Designing a minibinder against a Rhodospirillales acyl dehydratase

This site on an acyl dehydratase from Rhodospirillales mixes positively charged side chains, hydrophobic patches and exposed, glycine-rich backbone. A helical minibinder must cover the greasy surfaces while compensating polar groups for the water it displaces.

Target sequence: MTHYLEDLVPGRVFSSPSYEVTVDDIKGFAAAWDPQHFHLDEVSAKDSFFAGLAASGWHTAAATMRLMVTSELNLPLGIIGSGLESLKWHRPVRPGDVLSLRIEVVETREMRSKPGLGLARFRVETLDAERLAVQTLETQLVVPSRAGAGQAAAK

Starting binder: QSEEDLEDAEEREEVREMVRSQLQATRWMIKQVEAQGGGEEDRKILAKLKRQEKALEALYADLSQ

Co-folded model of the target and the binder:
Amino acid sequence: MTHYLEDLVPGRVFSSPSYEVTVDDIKGFAAAWDPQHFHLDEVSAKDSFFAGLAASGWHTAAATMRLMVTSELNLPLGIIGSGLESLKWHRPVRPGDVLSLRIEVVETREMRSKPGLGLARFRVETLDAERLAVQTLETQLVVPSRAGAGQAAAK
Amino acid sequence: QSEEDLEDAEEREEVREMVRSQLQATRWMIKQVEAQGGGEEDRKILAKLKRQEKALEALYADLSQ
């Protein structure tokens, strides 16, 4: 089901699939994008600040984007925003952690310069299996109203 | 009023550029999915991407006027 601006009532919550973080995923991401020893080597990571192998925070953010794209939230333009208003990592993510999202609509507004086009602010929590947040982010996304989408509604 | 109008114009231009960038990304993704071809899941993804492309094209044209 496609969600337009009118469907994004503040307080509404969307869910995502789950993603199990593996050792291979952690090391693969780190080798390419964040090659620090505590994301690469289980033995040396134990003596690090993280006290064990941990995923890069940027890996968690990338996984969050994938989970958003495959979530119940289905936006007509895809996920388009000007950036993140905040991004916080609350604890290390470990091999075996199973991540999923709680996506909450915080607020919406129509653009004065383009009637029929709006901005929707979301609070996205990346949750572990116990539903405790390992990461929280906030972002503002571009979303049309049904009227502004014109022919966007498929029959 | 004058300051609000300037903020609105800057916001509109920022959104127009975001739409243009997403349109490029969506077109690239369509090419990747078409090149891989496949079963039911790939067909569903492709249909979604093509609907998004059409919506983005219309919006970009509208914002560019």

All structures and effects on binding here are computed predictions, presumably reasonable guesses, and none is measured.

Every substitution is in the binder, and every residue cited with a number of 65 or higher is the target's. Initially, binder helix 1 runs from Arg112 toward Ile80, while helix 2 rests against Leu77 and Lys114. Each step modifies, and is compared with, the working design, meaning the best so far.

1. True or false: V15I with R51F is predicted to favor binding? False; it is about unchanged, and neither is kept. On helix 1, Ile15 touches target Met111 and Val142 just as valine does. On helix 2, Phe51 reaches target Pro76 where arginine has no steady partner, without evident benefit to the pair.

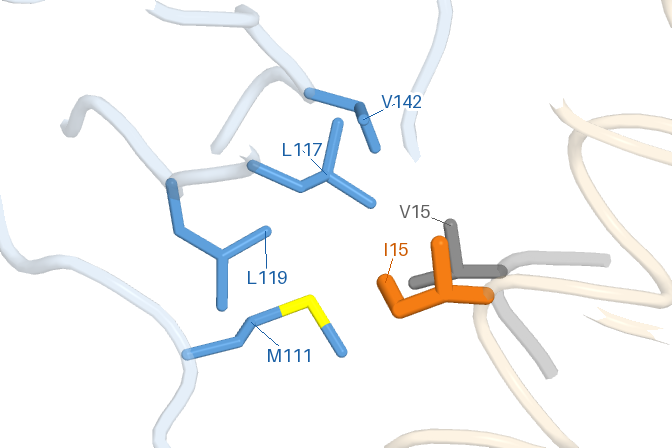
V15I near target Met111 and Val142, with the old side chain gray, the new one orange and target residues blue. Each close-up shows one of several predicted models, with close polar atoms joined by dashes; the description keeps to bonds found in a majority of the models.

2. What is the binding verdict on E4S with A55V? Indifferent in the prediction, so the starting design stays. Binder Glu4 forms a salt bridge with target Arg112 that serine cannot make, while Ala55 only grazes Pro76 and Leu77. The variant cannot be placed reliably, which leaves this tie doubtful.

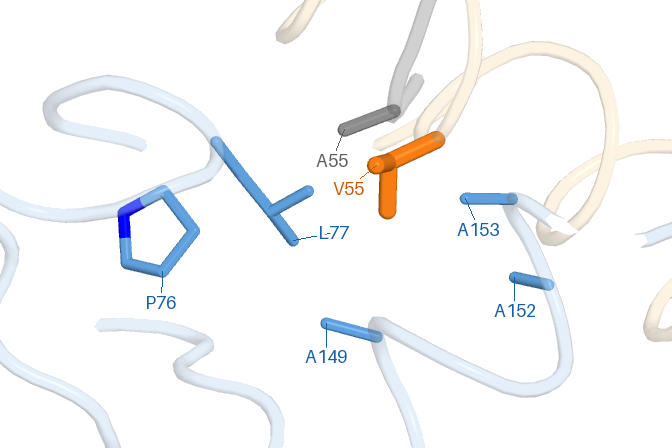
A55V beside target Pro76 and Leu77.

3. Which tag fits E4K, E11W and Q52R together: better, worse or tie? Worse, as modelled. Binder Glu4 and Glu11 pair with target Arg112 and Arg109, and Gln52 lies against Leu77. Removing both acids while adding positive charge plausibly suits this basic site poorly, though the new contacts are uncertain.

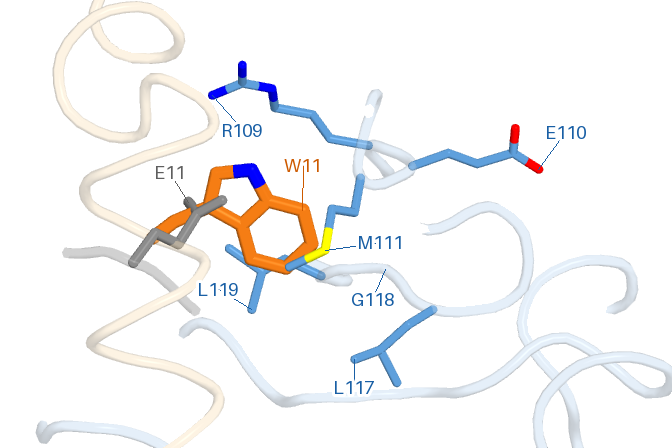
E11W near target Arg109 and Met111.

4. Is the binder expected to be worse after M18Q and K48H? No, about the same, and neither is retained. Binder Met18 rests on target Gly81 and Ser82, whereas glutamine hydrogen-bonds to Ser82 and the Gln140 backbone and touches Val142. His48 loses lysine's faint contact with Val69 and Asn74. The new bonds may merely repay the cost of shedding water.

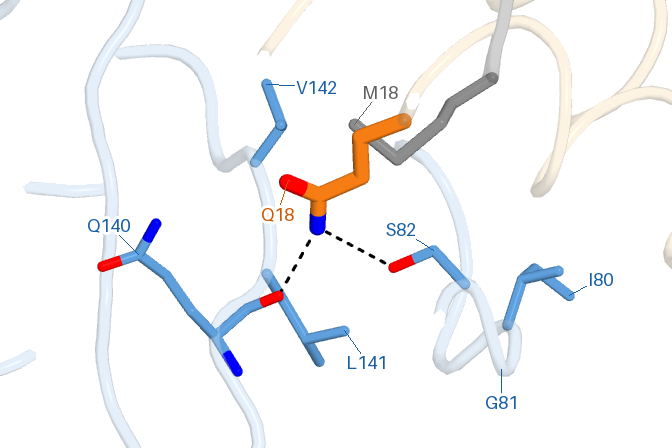
M18Q among target Ser82, Gln140 and Val142.

5. Do S21G, A25N and Q52N damage the interface? No, predicted binding improves greatly, and all three enter the working design. Binder positions 21 and 25 start without steady partners; now Gly21 brushes target Ser82 and Asn25 hydrogen-bonds to the Gly81 backbone. Asn52 keeps the Leu77 contact and adds Gly78. The binder shifts, with Glu11 gaining a bond to the Arg112 backbone as Arg12 releases Ser113. A closer fit to the glycine-rich loop may be responsible, but no single substitution can be credited.

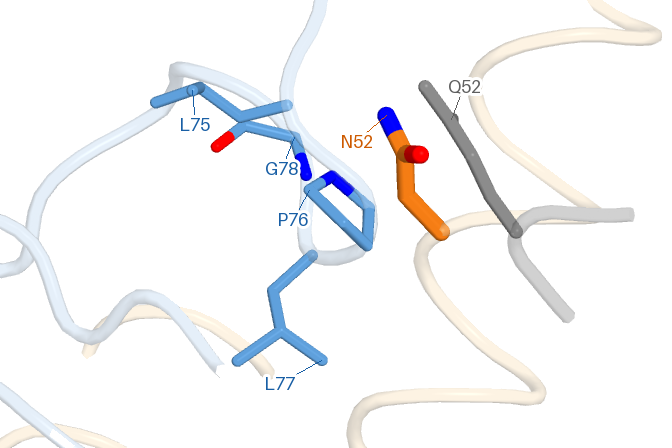
Q52N beside target Leu77 and Gly78.

6. True or false: Q22V, T26L and E41S should favor binding? False; it is predicted to be far weaker, with no dependable placement. Binder Gln22 touches target Gly81 and hydrogen-bonds to the Val142 backbone, while Thr26 and Glu41 hardly reach the target. Valine lacks glutamine's reach and amide, which may contribute.

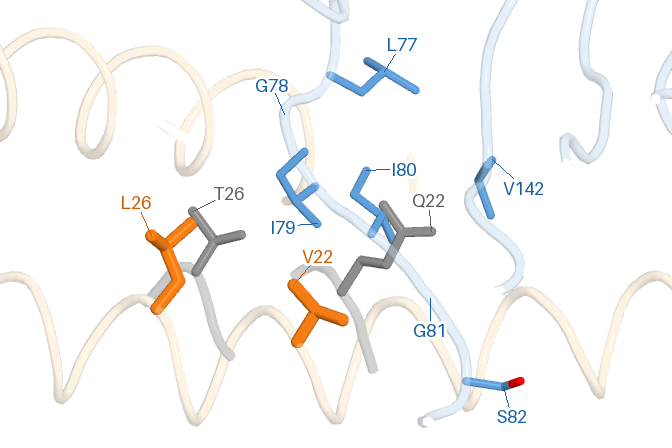
Q22V and T26L near target Ile80, Gly81 and Val142.

7. What is the verdict on Q22N, I45Y and D62W? Strongly unfavorable for modelled binding. The changes shorten binder Gln22, enlarge Ile45 beside target Arg66 and remove the Asp62 salt bridge to Lys114. Any of these could matter, and the variant's position is too uncertain to tell.

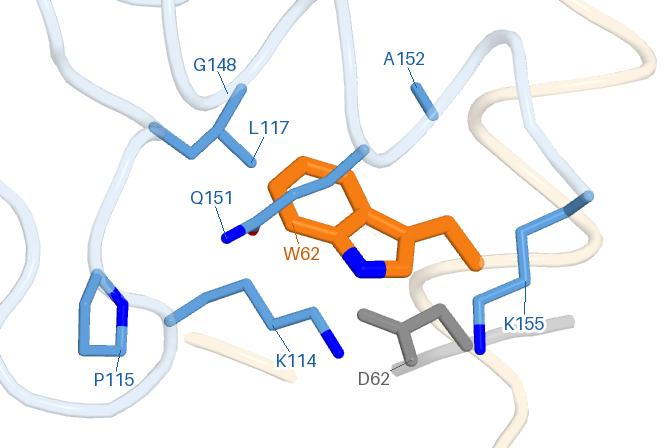
D62W near target Lys114 and Leu117.

8. Is M29F with D42N better, worse or a tie? Better in the prediction, and both are carried forward. Binder Met29 touches only target Ile80, while phenylalanine spans Met65, Val69 and Ile80, apparently filling a hydrophobic patch. Asn42 hydrogen-bonds to target Arg66, where aspartate has no steady contact, and neighboring Glu41 gains a salt bridge to that arginine. Either substitution could supply the gain.

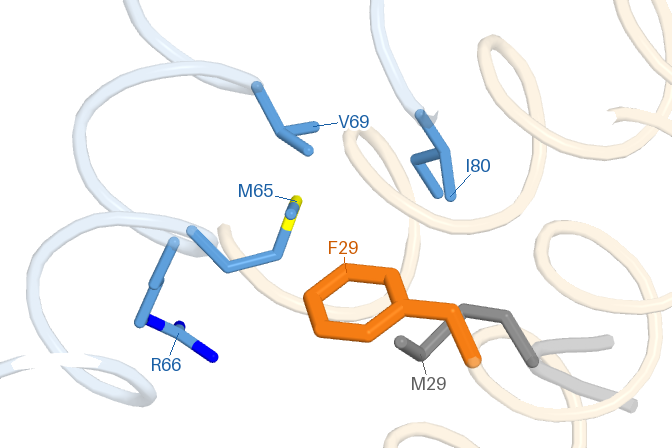
M29F among target Met65, Val69 and Ile80.

9. Is the binder worse after M18I and Q22M? No, computed binding is similar, and the working design stands. Binder Met18 now lies against target Leu119, Gln140 and Val142, of which isoleucine keeps only Val142. Met22 gives up glutamine's backbone hydrogen bond but still meets Gly81, Leu141 and Val142, suggesting that the bond is dispensable.

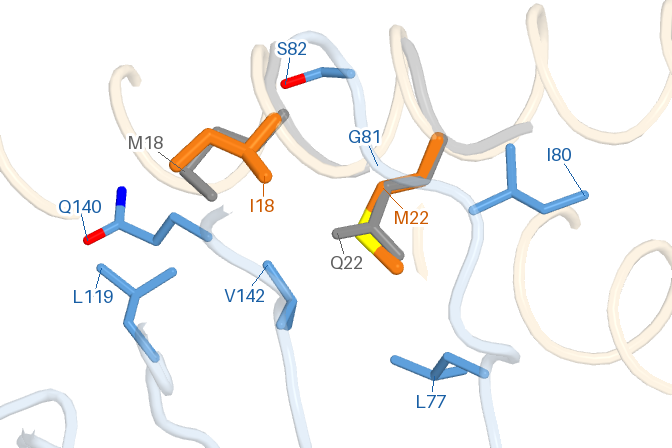
Q22M and M18I near target Gly81, Leu119 and Val142.

10. Would E4V with T26E harm the interface? Yes, predicted binding suffers badly. Binder position 4 loses a backbone hydrogen bond with target Arg112. Glu26, like threonine, only skims Ile80, while Gln22 loses its packing against Leu141 and Val142, and Phe29 leaves Met65. An unpaired charge beside a hydrophobic surface may be the problem.

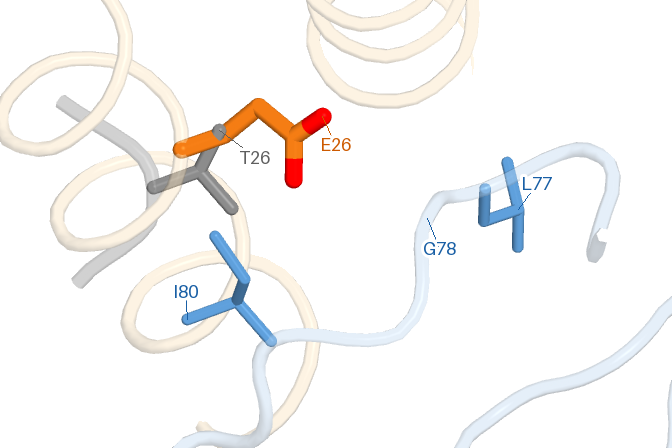
T26E near target Leu77 and Ile80.

11. True or false: R12A, L56Y and D62E are expected to strengthen binding? False; the prediction is far worse and gives no trustworthy arrangement. Binder Arg12 has only marginal contacts, but Leu56 sits against target Leu77 and Asp62 pairs with Lys114. Tyrosine might crowd Leu77, or the longer acid might misalign the salt bridge.

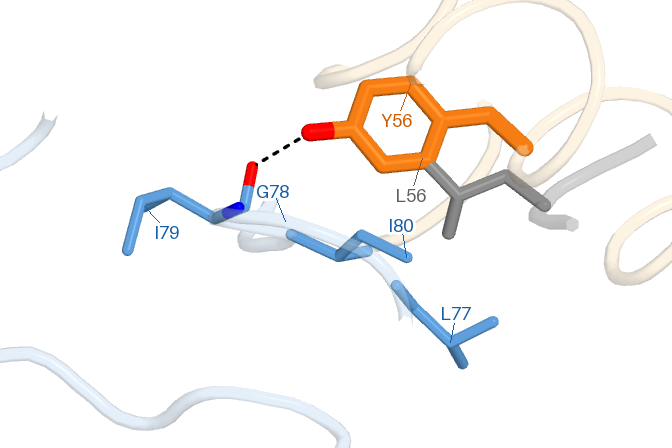
L56Y beside target Leu77 and Gly78.

12. What is the binding verdict on D8E with Q22F? Much weaker, by prediction. Binder Asp8 pairs with target Arg112, and Gln22 fits among Gly81, Ser82, Leu141 and Val142. Glutamate preserves the charge, so suspicion falls on the rigid ring at 22, although no reliable structure confirms a clash.

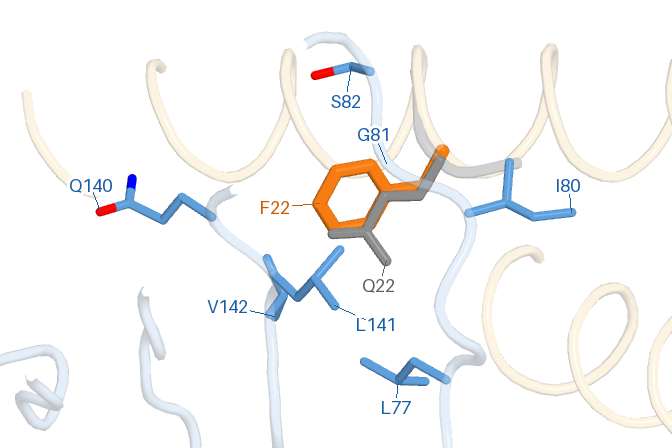
Q22F among target Gly81, Ser82 and Val142.

13. How would you tag D8S with V15E: better, worse or tie? Worse, as computed. Ser8 reduces a salt bridge with target Arg112 to a hydrogen bond. Binder Val15 covers Met111, Leu119 and Val142; glutamate leaves the latter two, pairing with Arg109 and bonding to the Arg112 and Ser113 backbone. Meanwhile, binder Glu11 loses its own bond to the Arg112 backbone. The new polar contacts apparently fail to offset the losses.

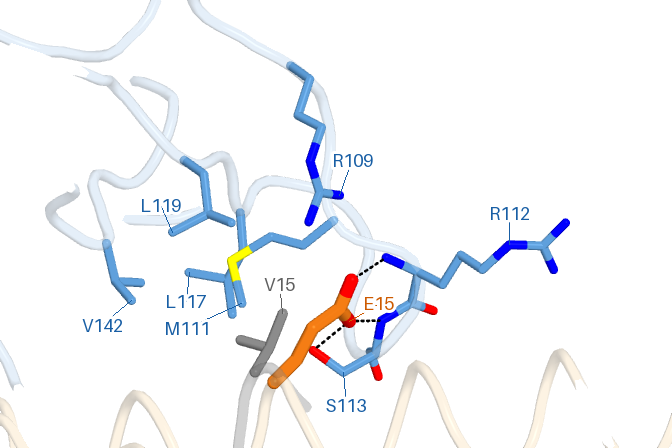
V15E near target Arg109, Met111 and Ser113.

14. Does the binder fare worse with V15R and T26Y? Yes, far worse in the prediction, and its placement is unresolved. Arginine puts a long, charged chain where binder Val15 meets hydrophobic target residues, and tyrosine adds bulk where Thr26 grazes Ile80. Either could spoil the fit.

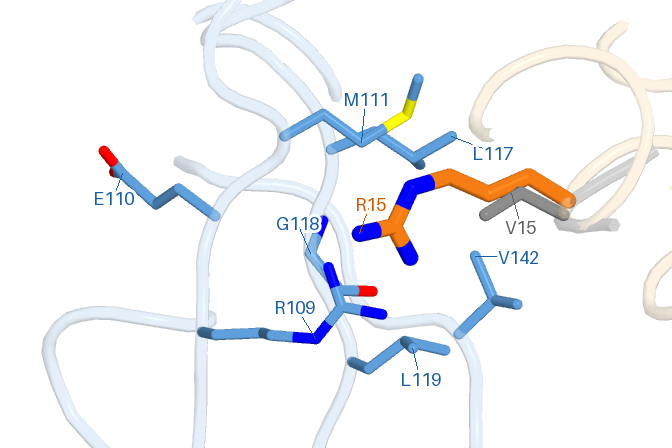
V15R near target Arg109, Met111 and Leu119.

15. Can you tell whether M18I with F29H damages the interface? Yes, modelled binding suffers. Binder Ile18 loses target Gln140, and His29 keeps Met65 and Ile80 but loses Val69. Since M18I also appears in the tie at step 9, the smaller, more polar ring is the likelier cause.

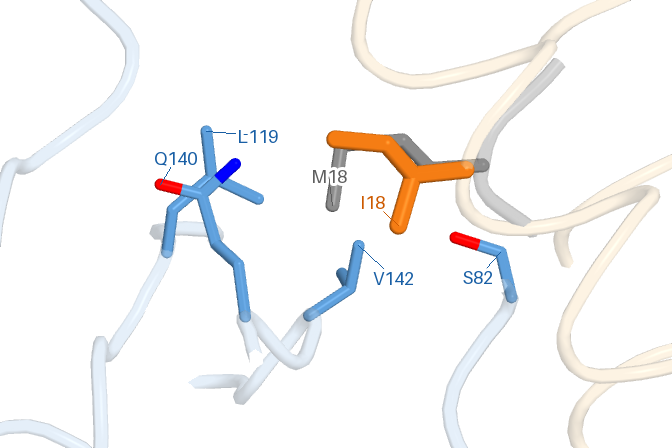
M18I near target Leu119, Gln140 and Val142.

16. True or false: F29L with L59I would favor binding? False; it is predicted to weaken. Binder Leu29 reaches only target Ile80, giving up Met65 and Val69. Ile59 retains leucine's contacts with Leu77 and Leu117 and adds Ala152. Reduced coverage at position 29 again seems the likelier explanation.

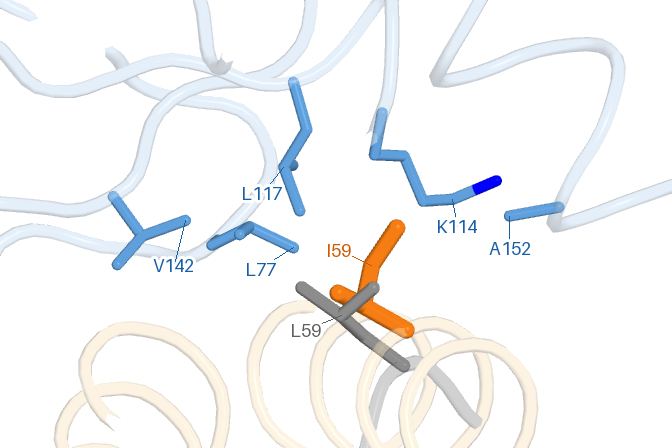
L59I among target Leu77, Leu117 and Ala152.

17. What is the verdict on E11Q, G21R and A55K? Far weaker predicted binding, with no credible placement. Glutamine cannot reproduce the salt bridge from binder Glu11 to target Arg109. Arginine and lysine replace tiny residues beside Ser82 and Leu77, respectively, so crowding and charge repulsion are both plausible.

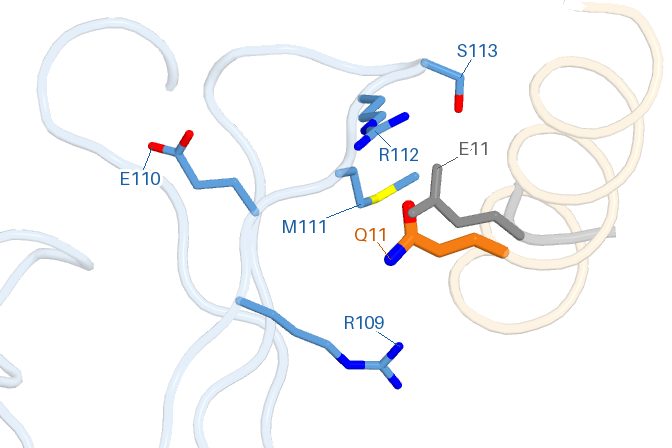
E11Q beside target Arg109, Arg112 and Ser113.

18. Does G21N with L49Y rate as better, worse or a tie? Worse by a wide margin, as modelled. Binder Asn21 presses on target Ser82, which glycine only brushes, and Tyr49 adds Ile80 to leucine's Val69 contact. However, Gln22 loses Leu141, Phe29 loses Met65 and Asn42 loses its bond to Arg66. The added bulk may prop the surfaces apart.

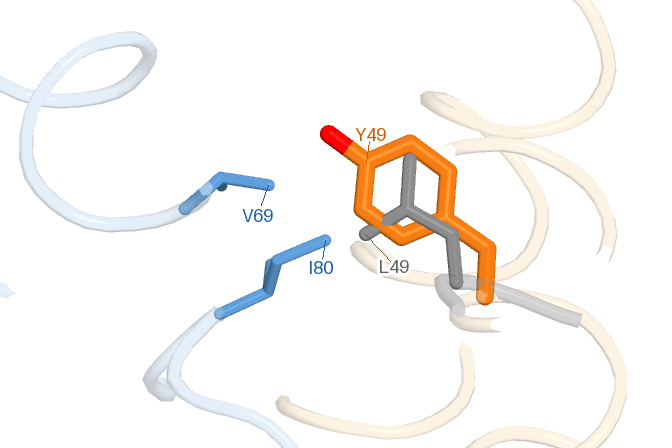
L49Y beside target Val69 and Ile80.

19. Is the binder worse after Q22M and V33I? No, it is predicted to bind better, and both are kept. Binder Met22 preserves packing against target Gly81, Ser82 and Val142, though it loses Leu141 and the backbone hydrogen bond. Ile33 just reaches Arg66, where valine has no steady contact. These contacts do not explain the gain, and neither substitution is tested alone.

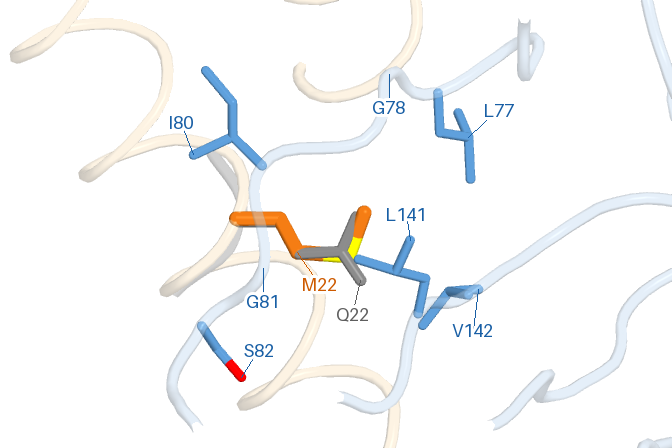
Q22M among target Gly81, Ser82 and Val142.

The design from step 19 is the best overall and is predicted to bind far better than the start. It carries S21G, Q22M, A25N, M29F, V33I, D42N and Q52N.

Final binder: QSEEDLEDAEEREEVREMVRGMLQNTRWFIKQIEAQGGGEENRKILAKLKRNEKALEALYADLSQ

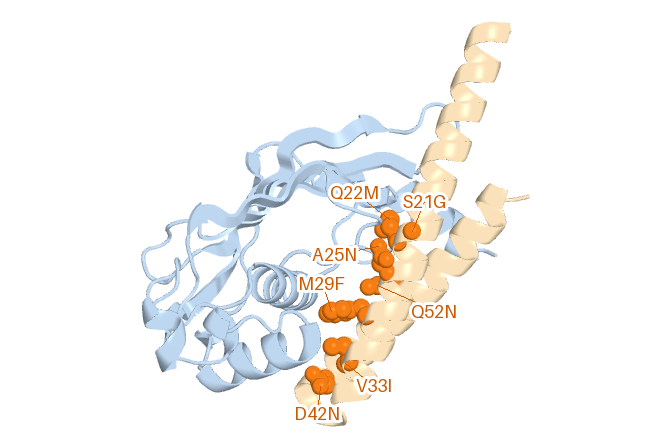
The final complex, with the target pale blue, the binder pale orange and side chains that differ from the start as orange spheres.

Along binder helix 1, the predictions favor acidic Asp8 and Glu11 facing target Arg112 and Arg109, a compact hydrophobic residue at 15, and Met18 against Leu119 and Val142, with some latitude at 18. Beside the target's glycine-rich loop, they favor tiny Gly21, a long, flexible methionine or glutamine at 22, and Asn25 bonding to the backbone. Position 29 appears to need a broad hydrophobic ring spanning Met65, Val69 and Ile80.

On helix 2, the favored design sets polar Glu41 and Asn42 against target Arg66, Leu49 against Val69, and Asn52, Leu56 and Leu59 around Leu77, with Asp62 pairing with Lys114.

Because the substitutions come in groups, individual preferences remain inferences. Overall, the predictions disfavor removing the acids at binder positions 8, 11 and 62, placing charge at 15, shrinking Phe29, using short or aromatic residues at 22, and adding bulk at 21, 26, 49 or 56.